Side-chain replacements in a minibinder against a peroxiredoxin

The target is a thioredoxin-dependent peroxiredoxin from Cyanophyceae.

Target sequence: MATAVRVGDRAPDFELTAADGRRLKLSDFRGKKNVVLYFYPASETPGCTIQACAFRDAYSIFQELGAEVIGISGDSVARQQDFQKNHQLPFLVLSDPDNKVRQQYGASSLFGLFPGRVTYVIDKEGVVRYVFDSMLNFKAHVDEALKILRQL

Starting binder sequence: SYLEELKRTAEFARGMLPILNKRHAIAKRLAKLAGNDEGLVDLVLFLKDAILWYQEQYNDAVQEFKEAQ

The predicted pose of the binder on its target:
């Protein structure tokens, strides 16, 4: 089992299906954009919805800072599509239905029985510059990511 | 086996849901008594996230089990 991804690590690459049906690799952004990559437990739940809407509301700021936002959960492509549509999410929403990418990152809960809520800021070289792990502070994931991006 | 994995997923979710529902009800009461303290409200929301996630795990596992037979 891989150890948890830490600041200074190369972010593990992956290929997942986005809500719009396209296959996307993390490496597609190398040399082009910083990436804010966040794992959330489940689409359409109250806390996850608050978090996603906070990222939506700040999305233009992420774009100004040269960053893409990518959200990942274990929900099916269809459920991710509905989530994106229902809340008008302008960022990439990816389906990890076997939780393999979550496991690669070590983005599990403290109990191992529930998916974690973790945000990674990844620079244009694919290096992890920040990790924010919080199950309860839904909007703080956005604020912490913006703070770090302004320093890059 | 795959069918045994589906059974374990469903059984685990079924066991977790009463625990989470009880904790959710307690957290809601505490939040109201504390004037909707922000930390307690976040806990209520997280517990609801967890309940809904386990409900979906259960529903999906049962559906796949039926389809695999």
């Amino acid at each position: 089992m891989a150890t948890a991804v830490r600041v200074g690590d190369r972010a593990p690459d992956f290929e997942l299906t986005a809500a719009d049906g396209r296959r996307l690799k993390l490496s597609d952004f190398r040399g082009k954009k910083n990436v804010v990559l966040y794992f959330y437990p489940a689409s359409e739940t109250p806390g996850c919805t608050i978090q996603a809407c906070a990222f939506r509301d700040a999305y233009s700021i992420f774009q100004e800072l040269g960053a893409e936002v990518i959200g990942i959960s274990g929900d099916s492509v269809a459920r991710q599509q509905d989530f994106q549509k229902n809340h008008q999410l302008p960022f990439l929403v990816l389906s990890d239905p076997d939780n393999k990418v979550r496991q690669q990152y070590g983005a599990s809960s403290l109990f191992g029985l529930f998916p974690g809520r973790v945000t990674y800021v990844i620079d244009k070289e694919g290096v992890v510059r920040y990790v924010f792990d919080s199950m309860l502070n839904f909007k703080a994931h956005v604020d912490e990511a913006l703070k770090i991006l302004r320093q890059l | 086996s795959y069918l045994e994995e589906l059974k374990r997923t469903a059984e685990f979710a079924r066991g977790m849901l009463p625990i989470l529902n009880k904790r959710h009800a307690i957290a809601k009461r505490l939040a109201k008594l504390a004037g909707n303290d922000e930390g307690l409200v976040d806990l209520v929301l997280f517990l609801k996230d967890a309940i809904l996630w386990y409900q979906e795990q259960y529903n999906d596992a049962v559906q796949e089990f039926k389809e695999a037979q």

All structures and outcomes here are computed predictions, not measurements, and real binding may differ.

In which direction does D49I, in the binder's second helix, move predicted binding? Sharply downward. D49 hydrogen-bonds to target T45 and the backbone of G47 and C48, and forms a salt bridge with target R117. With isoleucine, the binder has no reliable placement, probably because a hydrocarbon side chain can make none of these bonds. The starting sequence remains the working design.

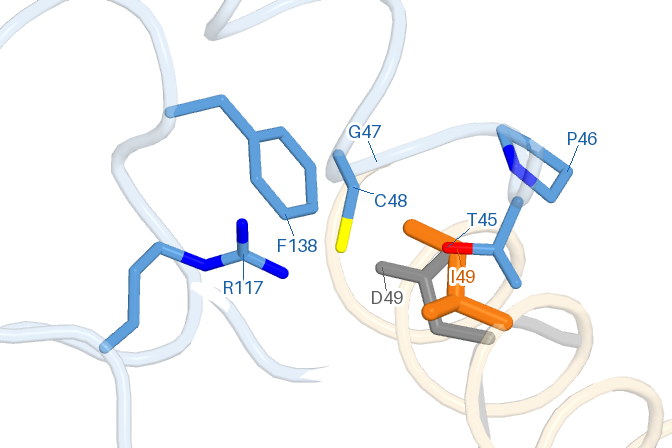
D49I, with the old side chain in gray, the new one in orange, and target residues including T45, G47, C48 and R117 in blue. The close-ups each come from a single predicted structure, whose polar contacts are dashed; only those that persist from model to model count as bonds in the text.

What is the verdict on F46M, also in the second helix? Beneficial, by prediction. F46 rests against target F114, M135 and L136, while methionine keeps M135 and L136 and lets go of F114. A flexible chain may settle into this nonpolar patch more easily than a rigid ring, though the contacts alone do not explain the gain. F46M joins the working design.

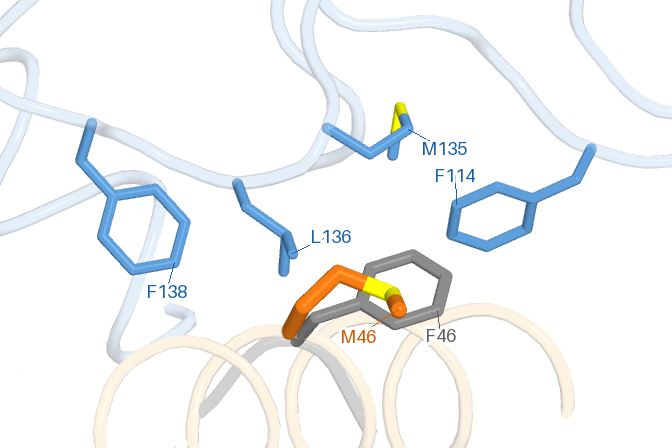
F46M beside target F114, M135, L136 and F138.

What does W53I, further along that helix, mean for binding? Reduced binding is predicted. Tryptophan lies against target F114 and P115, whereas isoleucine meets P41, A42 and F114. Elsewhere, binder L45, D49 and Y54 gain contact with target I50, P46 and F114 respectively, and binder D42 loses touch with target L136. The added contacts apparently cannot make up for a broad aromatic face, and W53 stays.

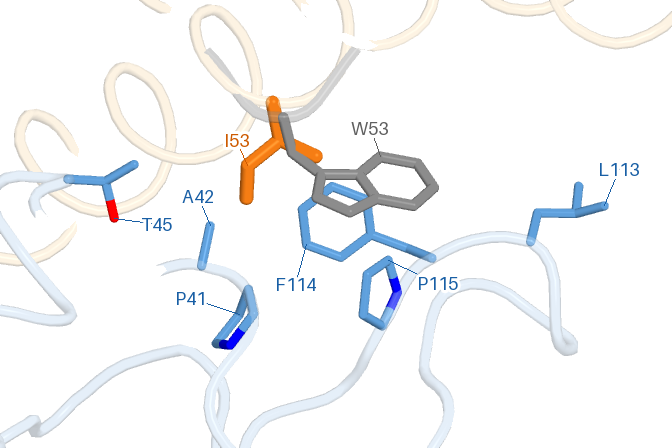
W53I with target P41, A42, F114 and P115.

Does D42I, early in the second helix, push affinity up or down? Far down, in the prediction. Both side chains touch target L136 and F138, but only aspartate hydrogen-bonds to the backbone of target N137. This suggests that the position needs a polar link to the target's main chain despite its nonpolar neighbours. The replacement is dropped.

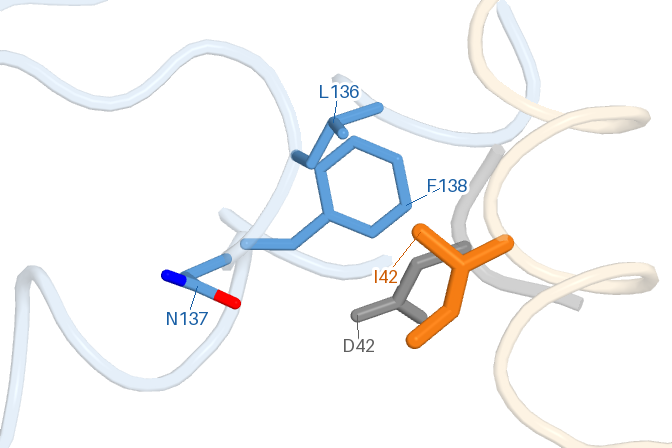
D42I next to target L136, N137 and F138.

Which way does binding move with D49T? Steeply downward, as modelled, and no dependable bound arrangement emerges. Threonine can form hydrogen bonds, but it has no charge to pair with target R117, and its hydroxyl is probably a poor stand-in for a carboxylate spanning target T45, G47 and C48. The working design keeps D49.

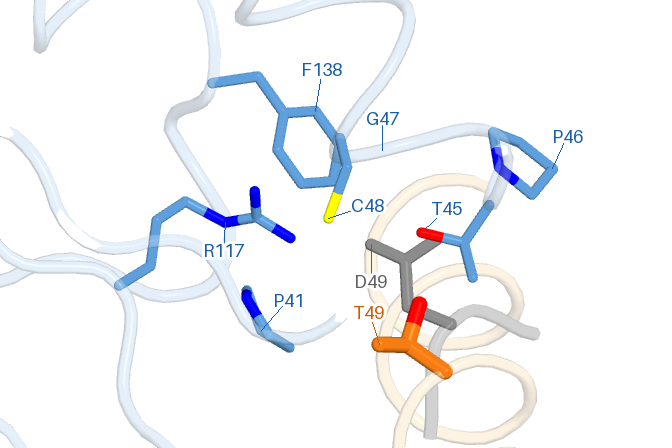
D49T among target T45, G47, C48 and R117.

How should L45Y, in the second helix, be judged? Neutral for predicted binding. Leucine sits against target P46 and F138, and tyrosine keeps these while also reaching target I50. There seems to be room for a larger side chain, but the extra contact brings no clear benefit, so L45 remains.

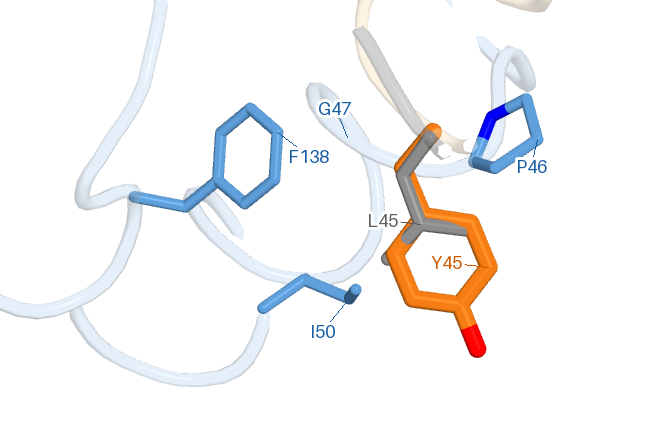
L45Y with target P46, I50 and F138.

What is the binding consequence of L52F, on the same helix? Binding is expected to weaken. Leucine and phenylalanine both lean on target T45, so the contacts leave the loss unexplained. The ring may simply be a less comfortable fit, adding bulk without finding a new partner. L52 is kept.

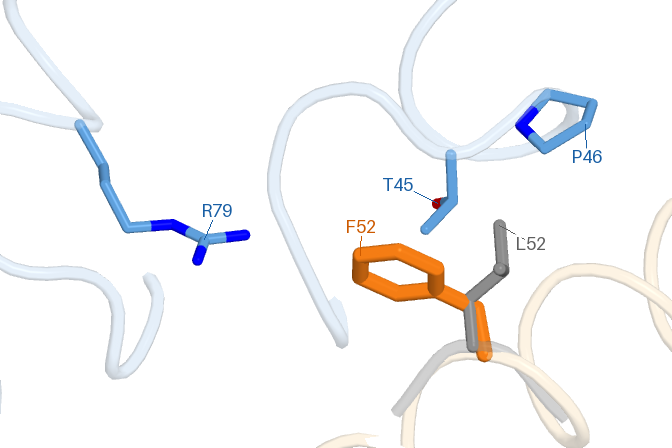
L52F near target T45, P46 and R79.

Is affinity pushed up or down by D49S? Down, by a large computed margin, with the binder's position on the target left uncertain. Serine is polar but shorter than aspartate and uncharged. It probably cannot reproduce the hydrogen bonds to target T45, G47 and C48, and it offers target R117 no salt bridge. D49 stays.

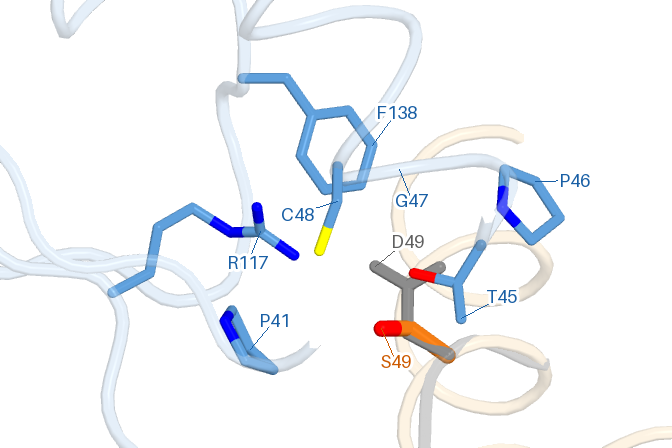
D49S alongside target T45, G47, C48 and R117.

Where does F12Y, in the binder's first helix, take binding? Downward: predicted binding deteriorates. F12 touches target L113, while tyrosine holds no consistent contact with the target. The only chemical difference is a hydroxyl, which may be unwelcome in this nonpolar setting and displace the ring. The working design retains F12.

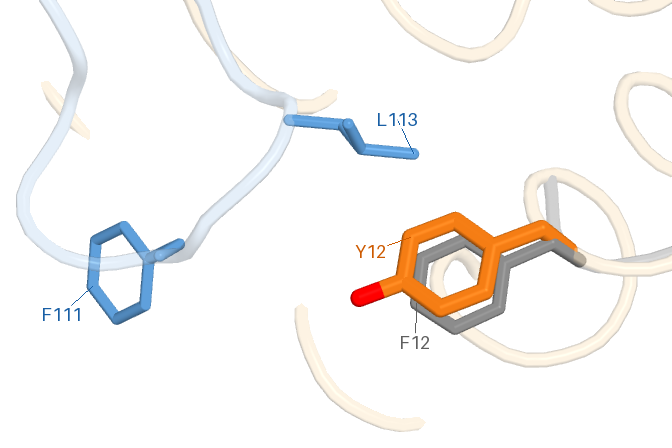
F12Y with target F111 and L113.

What is the verdict on W53L? Strongly detrimental, according to the prediction. Where tryptophan covers target F114 and P115, leucine yields no trustworthy complex. Together with the isoleucine round, this suggests that being hydrophobic is not enough here and that a flat ring matters. The replacement is set aside.

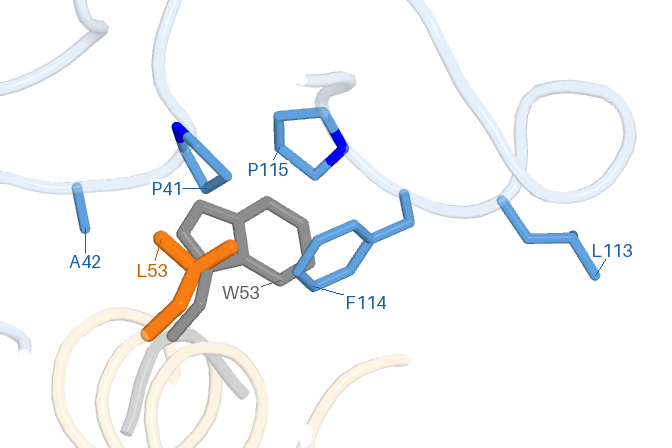
W53L beside target A42, F114 and P115.

How does A50F, in the second helix, affect binding? Greatly reduced binding is predicted. The methyl group of A50 tucks against target F114, and with phenylalanine the binder cannot be placed with confidence. The likely reason is crowding, since a ring in a space suited to alanine would hold the helix off the target. A50 remains.

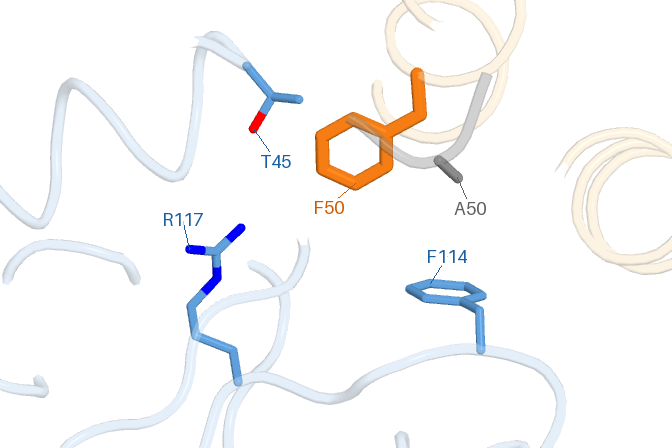
A50F with target T45, F114 and R117.

Does L43E, in the second helix, raise or lower affinity? Neither, it seems from the prediction. Leucine only grazes target L136, and so does glutamate. A side chain this lightly engaged can probably keep a charge exposed to water at little cost. The working design continues with L43.

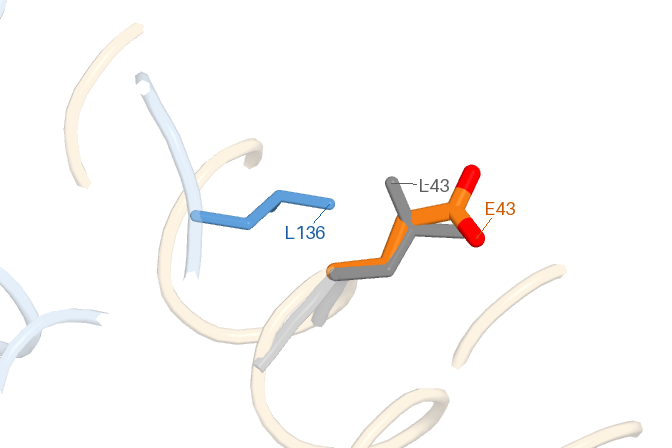
L43E near target L136.

In which direction does D49A shift binding? Far downward, as computed, and no convincing bound structure results. Alanine removes the carboxylate that engages target T45, G47, C48 and R117. Because it adds no bulk and suits a helix well, the lost polar bonds are the likeliest cause. D49 is retained.

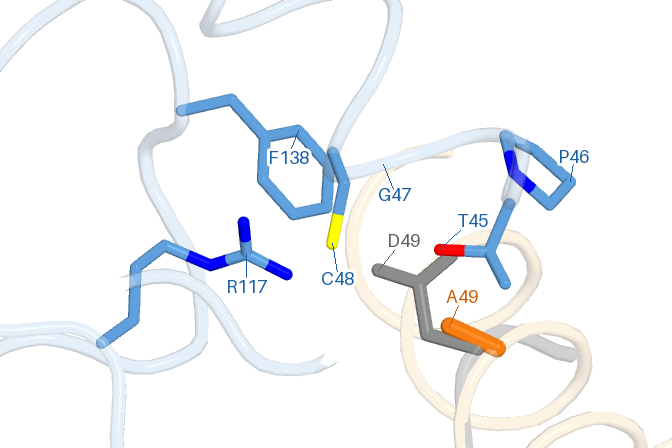
D49A with target T45, G47, C48 and R117.

How does E56R, later in the second helix, rate? Beneficial for predicted binding. E56 forms a salt bridge with target R79. Arginine instead pairs with target D75 and hydrogen-bonds to the backbone of target S43, while still lying against R79. The new bonds appear to outweigh the cost of bringing positive charges close together. E56R joins F46M in the working design.

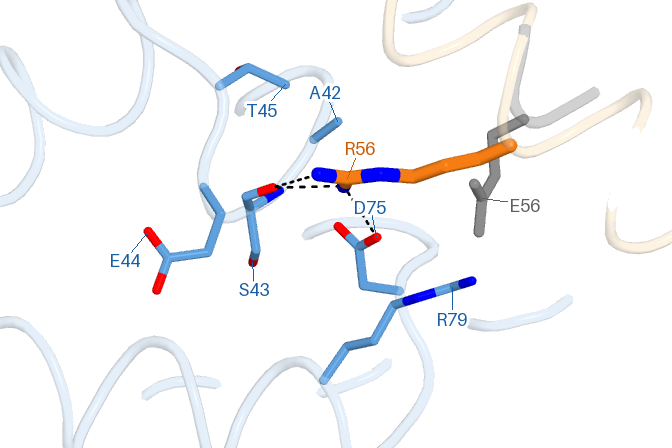
E56R among target S43, D75 and R79.

What does W53Y do to binding? Predicted binding is essentially unaltered. In the current working design, tryptophan contacts target A42, F114 and P115, and tyrosine meets the same residues. Set against isoleucine and leucine, this points to a need for an aromatic face that either ring can supply. With no clear gain, W53 stays.

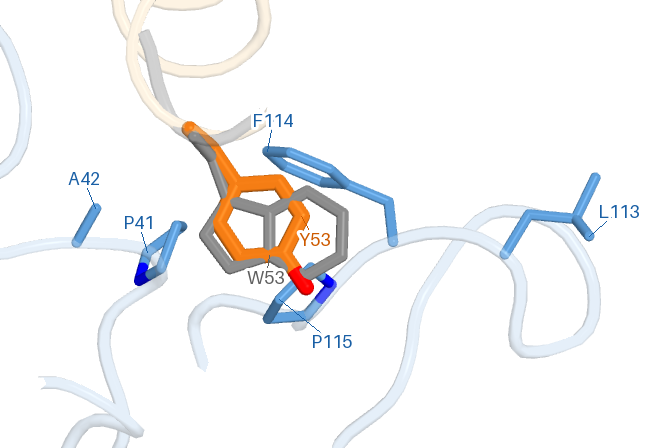
W53Y next to target A42, F114 and P115.

Does D42N send affinity up or down? Up, as modelled. Aspartate hydrogen-bonds to the backbone of target N137 and touches L136 and F138. Asparagine keeps the F138 contact and bonds to the L136 backbone instead, while binder L43 now settles against target L136. An amide can donate a hydrogen bond as well as accept one, which may suit this stretch of main chain better. D42N is carried forward.

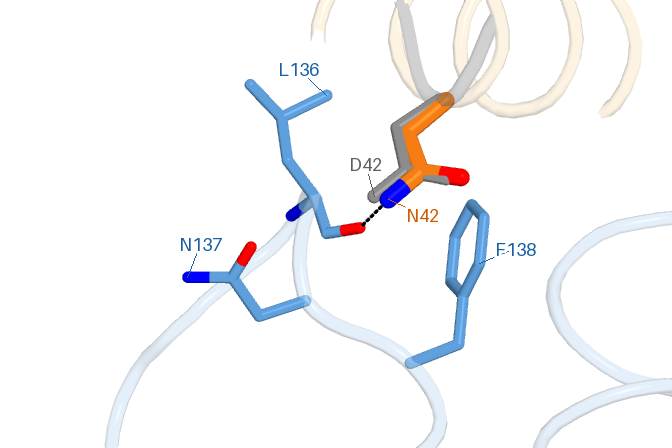
D42N with target L136, N137 and F138.

Which way does D60E, toward the end of the second helix, move binding? No clear change is predicted. D60 forms a salt bridge with target R79, whereas the longer glutamate finds no lasting partner on the target. That bridge therefore seems to contribute little, as is common for charge pairs exposed to water. D60 remains.

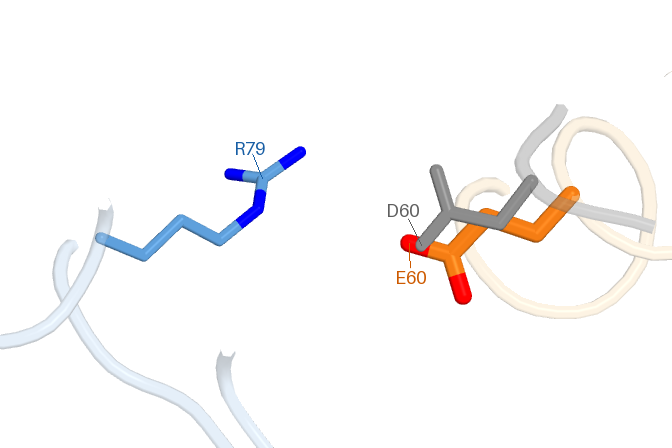
D60E beside target R79.

What is the verdict on D49E? Detrimental, in the prediction. Glutamate preserves the bonds to target T45, the G47 backbone and R117, and adds one to the C48 backbone that the current working design lacks. However, it no longer fits closely against target G47, and binder L43 loses its contact with target L136. The charge seems to hold the binder in place, while the extra length may nudge the helix outward. D49 stays.

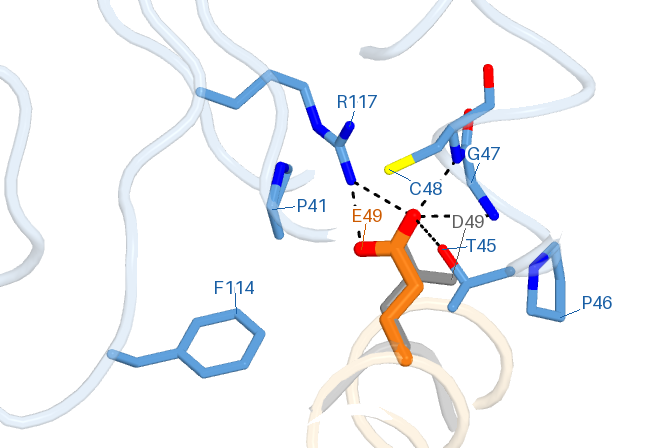
D49E among target T45, G47, C48 and R117.

The best design overall carries F46M, E56R and D42N. It is predicted to bind far better than the starting sequence, and its interface is modelled with confidence.

Final binder sequence: SYLEELKRTAEFARGMLPILNKRHAIAKRLAKLAGNDEGLVNLVLMLKDAILWYQRQYNDAVQEFKEAQ

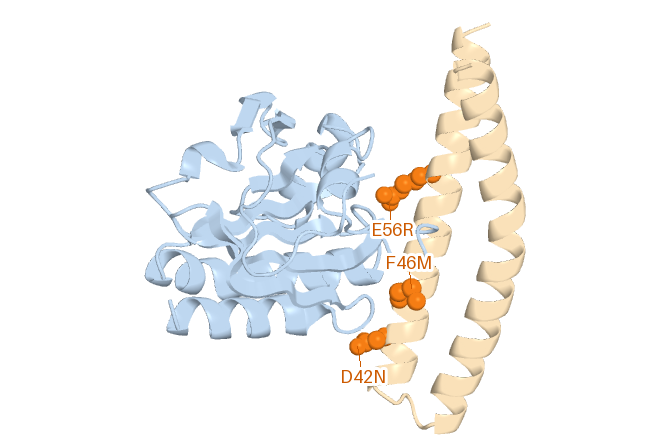
The whole final complex, with the target in pale blue, the binder in pale orange, and binder N42, M46 and R56 as orange spheres.

So what does this target want from a binder? The predictions favor a helix anchored by aspartate at binder position 49, where a short carboxylate meets target T45, the backbone around G47, and R117. Every uncharged replacement tried there is heavily penalized, and even glutamate falls short. Nearby, they favor an aromatic ring at 53, either tryptophan or tyrosine, against target F114 and P115, and a small alanine at 50.

Around that core, the preferred binder residues are asparagine at 42 to bond with the target's backbone, methionine at 46 against target M135 and L136, and arginine at 56 to reach target D75 and S43. Leucine at 52 and phenylalanine at 12 are preferred to the larger alternatives tried, while positions 43, 45 and 60 each tolerate the one replacement tested. The predictions argue most strongly against removing the charge at 49, placing a bulky ring at 50, trading the ring at 53 for a branched aliphatic chain, or making 42 nonpolar.